# Tuning a minibinder against the C1q domain of mouse Multimerin-1

Target, the C1q domain of mouse Multimerin-1: RYAPMVAFFVSHTHGMTAPGPILFNDLSVNYGASYNPRTGKFRIPYLGVYIFKYTIESFSAHISGFFVVDGVDKLRFESENADNEIHCDRVLTGDALFELNYGQEVWLRLVKGTIPIKYPPVTTFSGYLLYRT

Starting minibinder: DIVEEMLRDEQFVEMSVMMSDDTLREVVKDYVSYILDRRGEEVSEEEFERLVEEAFEIMREVRDERRRQ

The predicted pose of the binder on its target:
Amino acid sequence: RYAPMVAFFVSHTHGMTAPGPILFNDLSVNYGASYNPRTGKFRIPYLGVYIFKYTIESFSAHISGFFVVDGVDKLRFESENADNEIHCDRVLTGDALFELNYGQEVWLRLVKGTIPIKYPPVTTFSGYLLYRT
Amino acid sequence: DIVEEMLRDEQFVEMSVMMSDDTLREVVKDYVSYILDRRGEEVSEEEFERLVEEAFEIMREVRDERRRQ
């Protein structure tokens, strides 16, 4: 019996200074071809439980945004540097575990702040099908 | 000199090329605030705003020159 391979691990290297979908331009893993680097969205190929992780490096003193499922903001990420340090190398991480159905889309939306140009990258997004249901 | 410190920050200058005027002004404001705090300097709100505007104008010129290259 074969289980479908659904996994992605993508990185952001080119920098971002305006609000919008965070586009991850460097694809290390994209089994099932479900992550689209032009839209920044992972499209769900099978009903199941999915785990996601994200890491966001901030270039600015304040950064905020959302983990989005089908256009609904499900989780917030936010950091305000109390020491007000530029180039602070502050790194936000988050995890998400959701049961999701075929055709739903998951992505990260930047609302405020900036993400640095950096290679090798710090800012990453990943996920995989943990369990079909 | 605040502006000289900002100009020596190669990553900031590189990132500035991608910034709108509004974004650049906001980041410059944060940077000026950071430098003043690190140096233990307190200035009036009026002086702070003057420093930020002066720094923004210089960094905008640097950004614009880099965009032309």

All structures and binding outcomes here are computed predictions, not laboratory measurements.

## Q11R/M19F/E26D

Here is what Q11R/M19F/E26D does to the starting binder, our first template: it lowers predicted affinity. In the template, Gln11 hydrogen-bonds to target His87, Met19 rests against target Thr17 and Phe59, and Glu26 grazes target Lys112. The mutant cannot be placed reliably, so its contacts cannot show which substitution is responsible. The template stays.

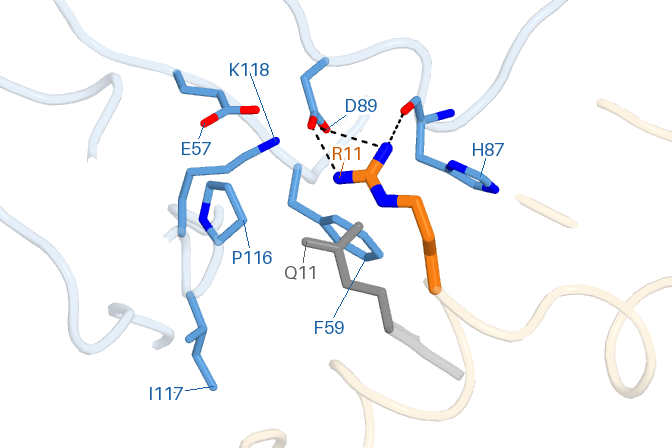
Q11R, with the old side chain in gray, the new one in orange, and target residues including Phe59, His87 and Ile117 in blue. Here and below, any dashes link polar atoms that lie close in one sampled model; the discussion ignores those that don't recur across predictions.

## D9Y/T23M/D37K

Predicted binding strength for D9Y/T23M/D37K is far lower than for the template. Binder Asp9 originally hydrogen-bonds to target His87, while binder Thr23 and Asp37 only skim the surface. Trading a small carboxylate for a bulky ring may be the cause, but the mutant has no dependable pose to check this against.

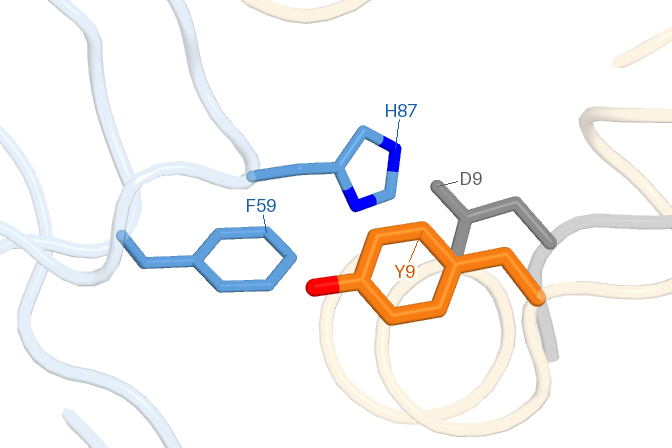
D9Y, shown with target Phe59 and His87.

## M18L/D30E

After M18L/D30E, modelled binding remains comparable. Binder Leu18 covers target Gly15, Thr17 and Ile117 as methionine does, and keeps the backbone hydrogen bond to Thr17. The longer Glu30 reaches the backbone of target Ala61 with a hydrogen bond but leaves Ile86, and binder Gln11 loses its bond to target His87. Gains and losses may cancel, and neither substitution is kept.

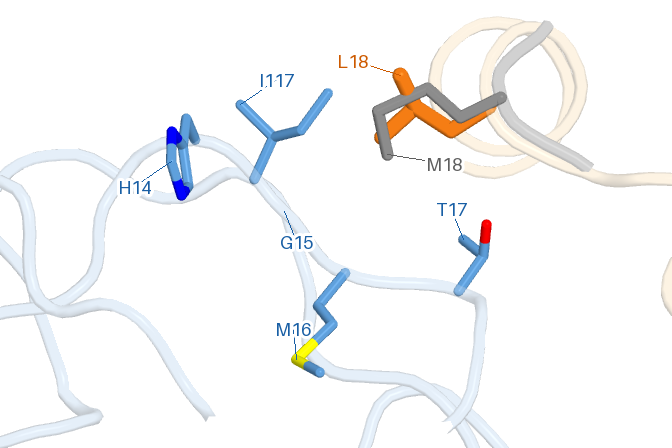
M18L, shown with target Gly15, Thr17 and Ile117.

## Q11S/M15L/D30I

Relative to the template, Q11S/M15L/D30I is predicted to bind far worse. Binder Gln11 and Met15 both lie against target Phe59, with Met15 also covering Pro116 and Ile117. A short serine and a branched leucine may fit this hydrophobic patch poorly, although no trustworthy pose emerges and D30I could contribute.

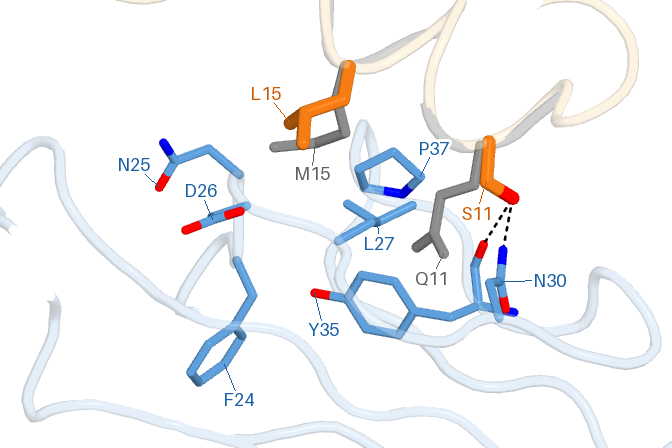
M15L and Q11S, with the old binder laid onto the new pose and target Phe24, Leu27 and Tyr35 among the residues drawn.

## M18H/Y31V

The predicted affinity of M18H/Y31V is essentially unaltered. Binder His18 gives up methionine's packing but retains the backbone bond to target Thr17. Val31 still meets target Ile86, as tyrosine does, and binder Glu5, Asp9 and Phe12 now join it there, perhaps in compensation. The template is retained.

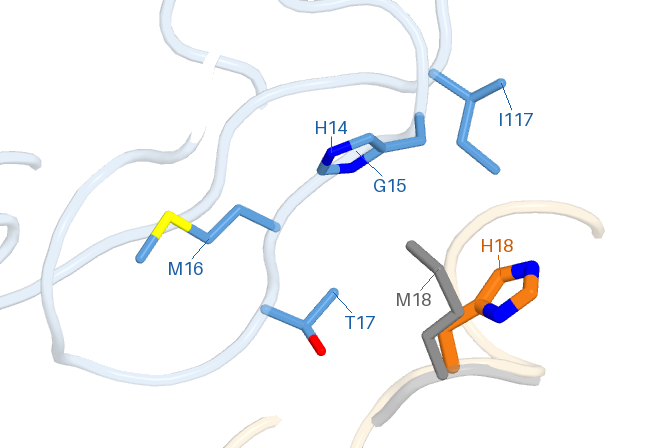
M18H, shown with target Gly15, Thr17 and Ile117.

## D9H/Y34D

D9H/Y34D probably lowers predicted affinity. Binder His9 lacks aspartate's hydrogen bond to target His87. Where binder Tyr34 leans on target Asn84 and Glu85, Asp34 gains a bond to the Ile86 backbone but brings negative charge close to Glu85, as binder Asp37 now does too. Repulsion may outweigh the new bond, and the mutant is set aside.

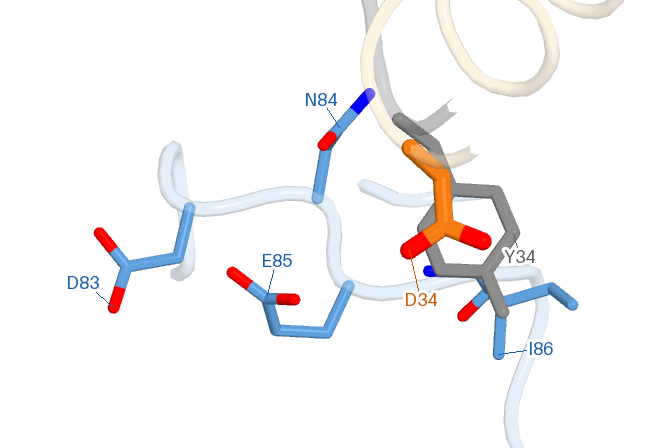
Y34D, shown with target Asp83, Asn84, Glu85 and Ile86.

## D30E/Y31R

Computed binding strength for D30E/Y31R is slightly higher than for the template. Binder Glu30 again bonds to the backbone of target Ala61, this time keeping the contact with Ile86. Arg31 only brushes target Phe59 and Ile86, and binder Asp9 and Gln11 lose their bonds to target His87. Glutamate's extra reach may help, but M18L/D30E brings no gain, so the credit stays with the pair. This mutant becomes the template.

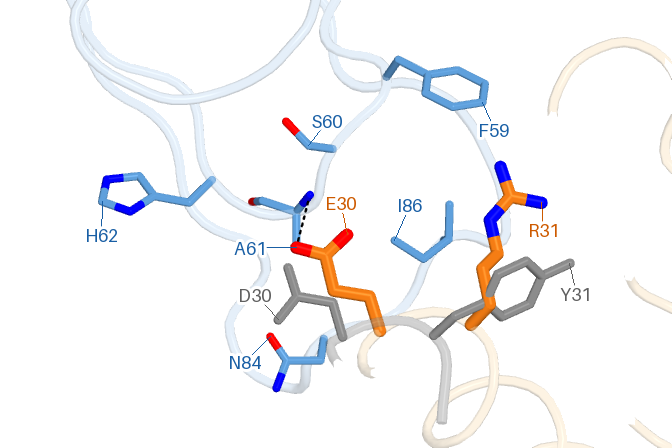
D30E and Y31R, shown with target Phe59, Ala61 and Ile86.

## Y34A/E53Q

Predicted binding holds steady after Y34A/E53Q. Binder Ala34 keeps tyrosine's contact with target Ile86 while losing His87, and binder position 53 has no lasting contact in either form. The aromatic ring at 34 therefore looks dispensable. The template does not change.

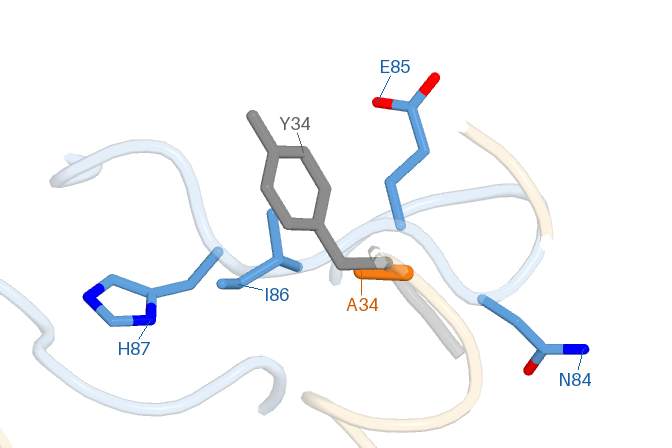
Y34A, shown with target Ile86 and His87.

## T23V/E42K

Compared with the template, T23V/E42K is expected to bind about equally well. Binder Val23, similar in shape to threonine, grazes target Thr17 and Thr114 just as lightly, and position 42 stays off the interface. New hydrogen bonds from binder Arg31 to target His87 and binder Ser33 to target Asn84 bring no evident benefit. Neither substitution is adopted.

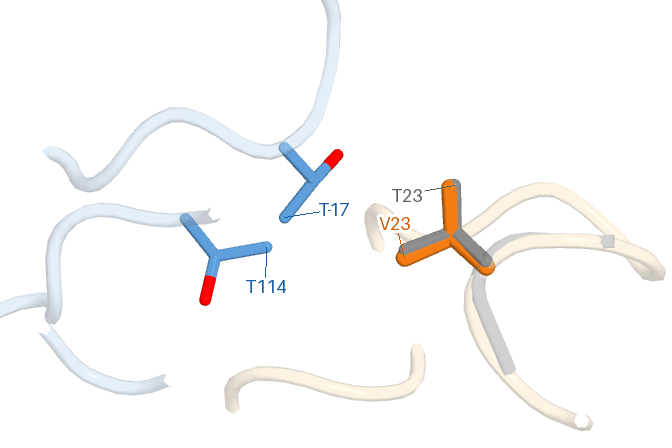
T23V, shown with target Thr17 and Thr114.

## E14W/Y34S

The predicted affinity of E14W/Y34S is compromised. Despite its size, binder Trp14 makes less contact with target Ile117 than Glu14 does. Ser34 loses tyrosine's contact with target His87 but hydrogen-bonds to the backbone of Asn84, Glu85 and Ile86. Such bonds must replace bonds to water and may yield little. Since alanine is tolerated at 34, losing the ring is unlikely to be the whole explanation.

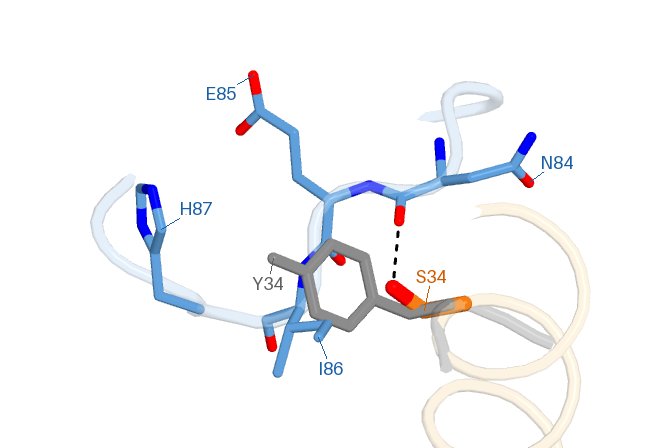
Y34S, shown with target Asn84, Glu85, Ile86 and His87.

## Q11F/E26I

Q11F/E26I sharply lowers predicted affinity. In the current template, Gln11 lies against target Phe59 and bonds to the Ile117 backbone, while Glu26 forms a salt bridge with target Lys112. Nonpolar side chains can supply neither polar interaction, which may explain why the mutant finds no convincing pose.

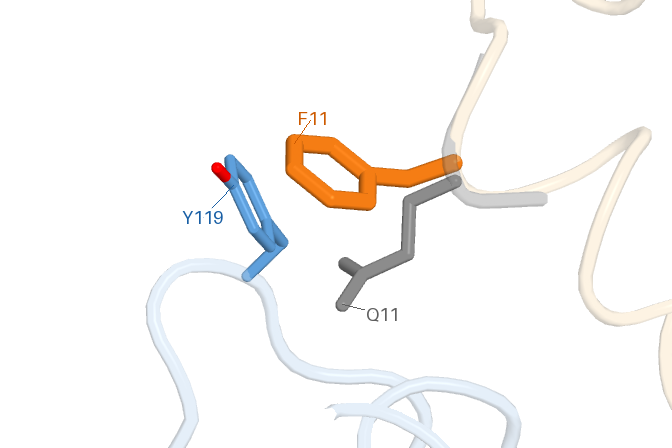
Q11F, with the old binder laid onto the new pose and target Tyr119 drawn.

## S16A/S33A

Modelled binding strength for S16A/S33A is higher than for the template. The contacts do not explain it: neither alanine steadily touches the target, and binder Ser33 had only a glancing contact with target Asn84. Both positions lie in helices, where alanine is more favorable than serine, so the pair may stabilize the binder's fold. Both substitutions enter the template.

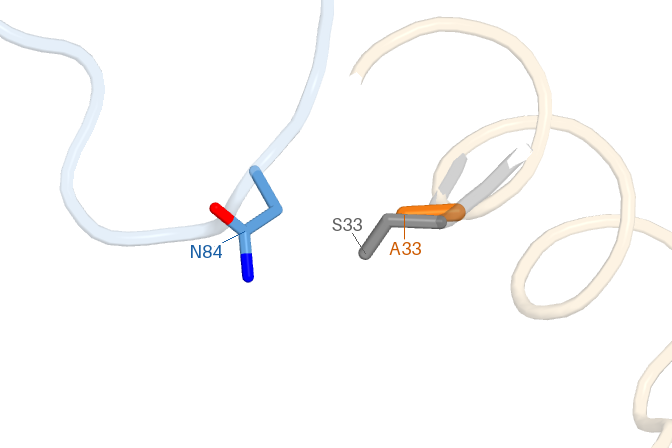
S33A, shown with target Asn84.

## M19E/E26T

After M19E/E26T, predicted binding deteriorates greatly, and no reliable pose remains. In the template's arrangement, binder Glu19 would put a charge where methionine meets target Thr17 and Phe59, and Thr26 could not form the salt bridge to target Lys112. Either change could account for the loss.

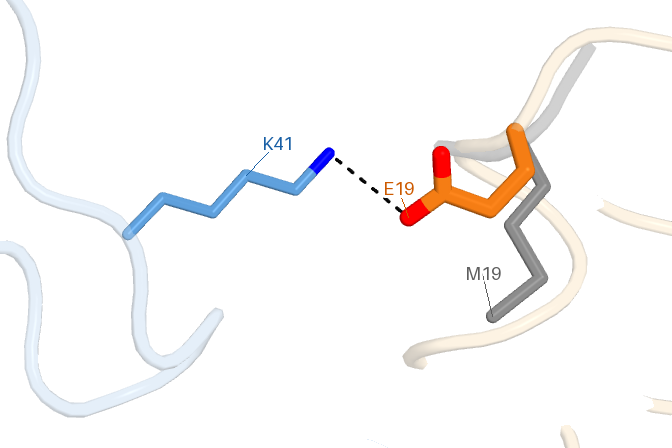
M19E, with the old binder laid onto the new pose and target Lys41 drawn.

## M18L/D22E/T23V

M18L/D22E/T23V is predicted to bind about as well as the template. Binder Leu18 again reproduces methionine's contacts, Glu22 stays off the target, and Val23 remains peripheral. A salt bridge appears between binder Lys29 and target Asp83 without a clear gain, so the template stands.

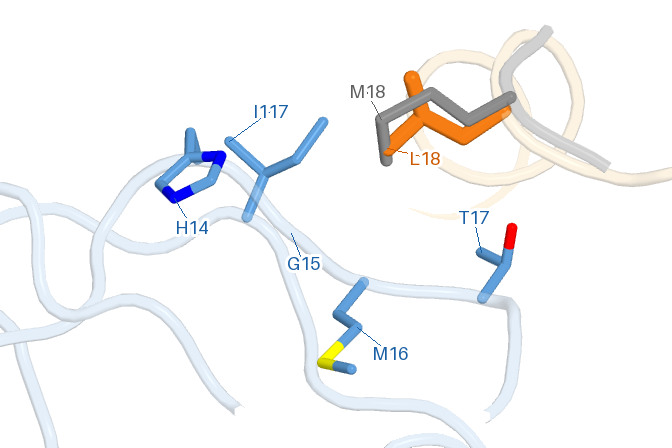
M18L, drawn with target His14 through Thr17 and Ile117.

## Q11H/M18Q/E26D

The computed affinity of Q11H/M18Q/E26D is severely compromised. Binder His11 may miss the backbone of target Ile117, the shorter Asp26 may fall short of target Lys112, and Gln18 makes a packing position more polar. Without a credible pose these are inferences, though the tolerance of histidine at 18 points toward positions 11 and 26.

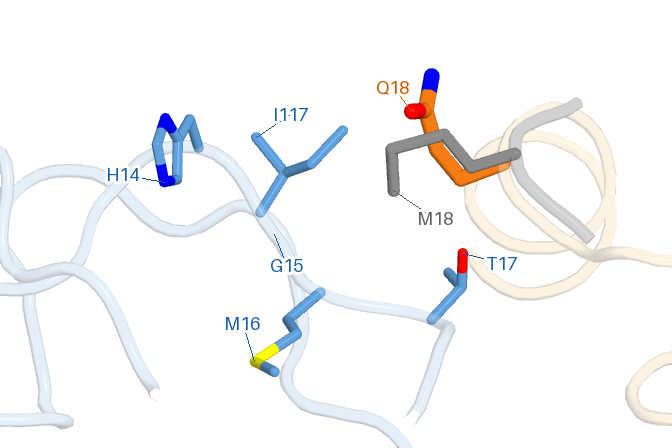
M18Q, shown with target Gly15, Thr17 and Ile117.

## M18L/V27A/D37K

M18L/V27A/D37K raises predicted affinity. Binder Leu18 preserves methionine's contacts, and Ala27 gives up a faint touch on target Phe59. Whereas binder Asp37 has no steady contact, Lys37 bonds to the backbone of target Asn84 and lies along Glu85. A long, positive side chain plausibly suits this acidic loop. Still, D37K is never tested alone, and it also occurs in the much poorer D9Y/T23M/D37K. All three substitutions are carried forward.

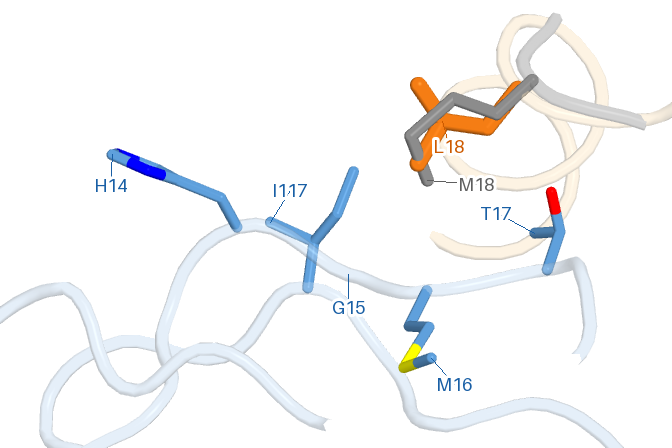
M18L, with target residues including Gly15, Thr17 and Ile117.

## E14D/R31S

Predicted binding strength for E14D/R31S is level with the template. Binder position 14 only skims target Ile117 with either acid. Arg31 hydrogen-bonds to target His87 in this template, and Ser31 does likewise, suggesting that the positive charge is unnecessary. Binder Asp9 and Phe12 also pick up contacts with His87, but the template is kept.

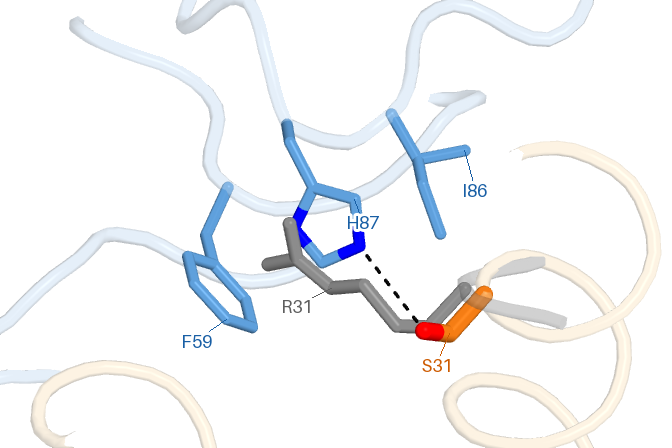
R31S, shown with target Phe59, Ile86 and His87.

## The final design

The best design carries S16A/M18L/V27A/D30E/Y31R/S33A/D37K. It is predicted to bind far better than the starting binder, with moderate confidence in the modelled interface.

Final sequence: DIVEEMLRDEQFVEMAVLMSDDTLREAVKERVAYILKRRGEEVSEEEFERLVEEAFEIMREVRDERRRQ

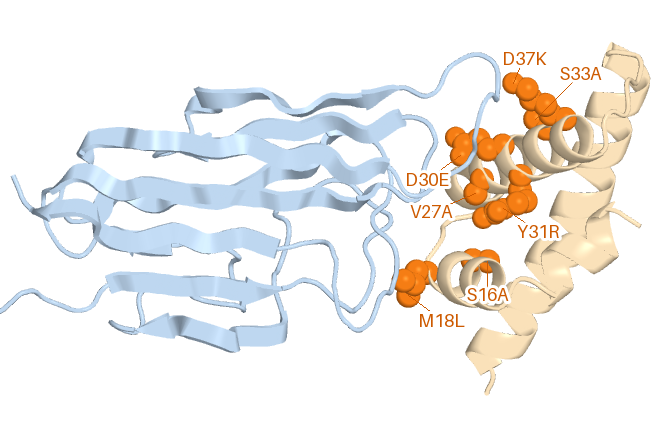
The whole final complex, with the target in pale blue, the binder in pale orange, and side chains that differ from the start as orange spheres.

## What this target wants from a binder

The predictions favor hydrophobic side chains against the target's loops: binder Phe12, Met15 and Met19 around target Phe59, with Met15 extending to Pro116 and Ile117. Leucine and methionine both suit binder position 18, whose backbone bonds to target Thr17.

They also favor polar side chains with enough reach. Binder Gln11 bonds to the backbone of target Ile117, Glu26 pairs with target Lys112, and Glu30 bonds to the backbone of target Ala61. Every mutant that alters binder position 11, 15, 19 or 26 loses a reliable pose, so these are best preserved, although none is changed alone.

Along the target loop from Asp83 to His87, the favored binder offers a hydrogen-bonding side chain at 31, tyrosine or alanine against target Ile86 at 34, and lysine at 37. Alanines at binder helix positions 16 and 33 are favored as a pair, even without target contact.

With the caveat that each comes alongside other substitutions, the predictions argue against an acid near target Glu85, a charge at binder position 19, aromatic rings in place of binder Asp9, and nonpolar or shorter replacements at binder positions 11 and 26.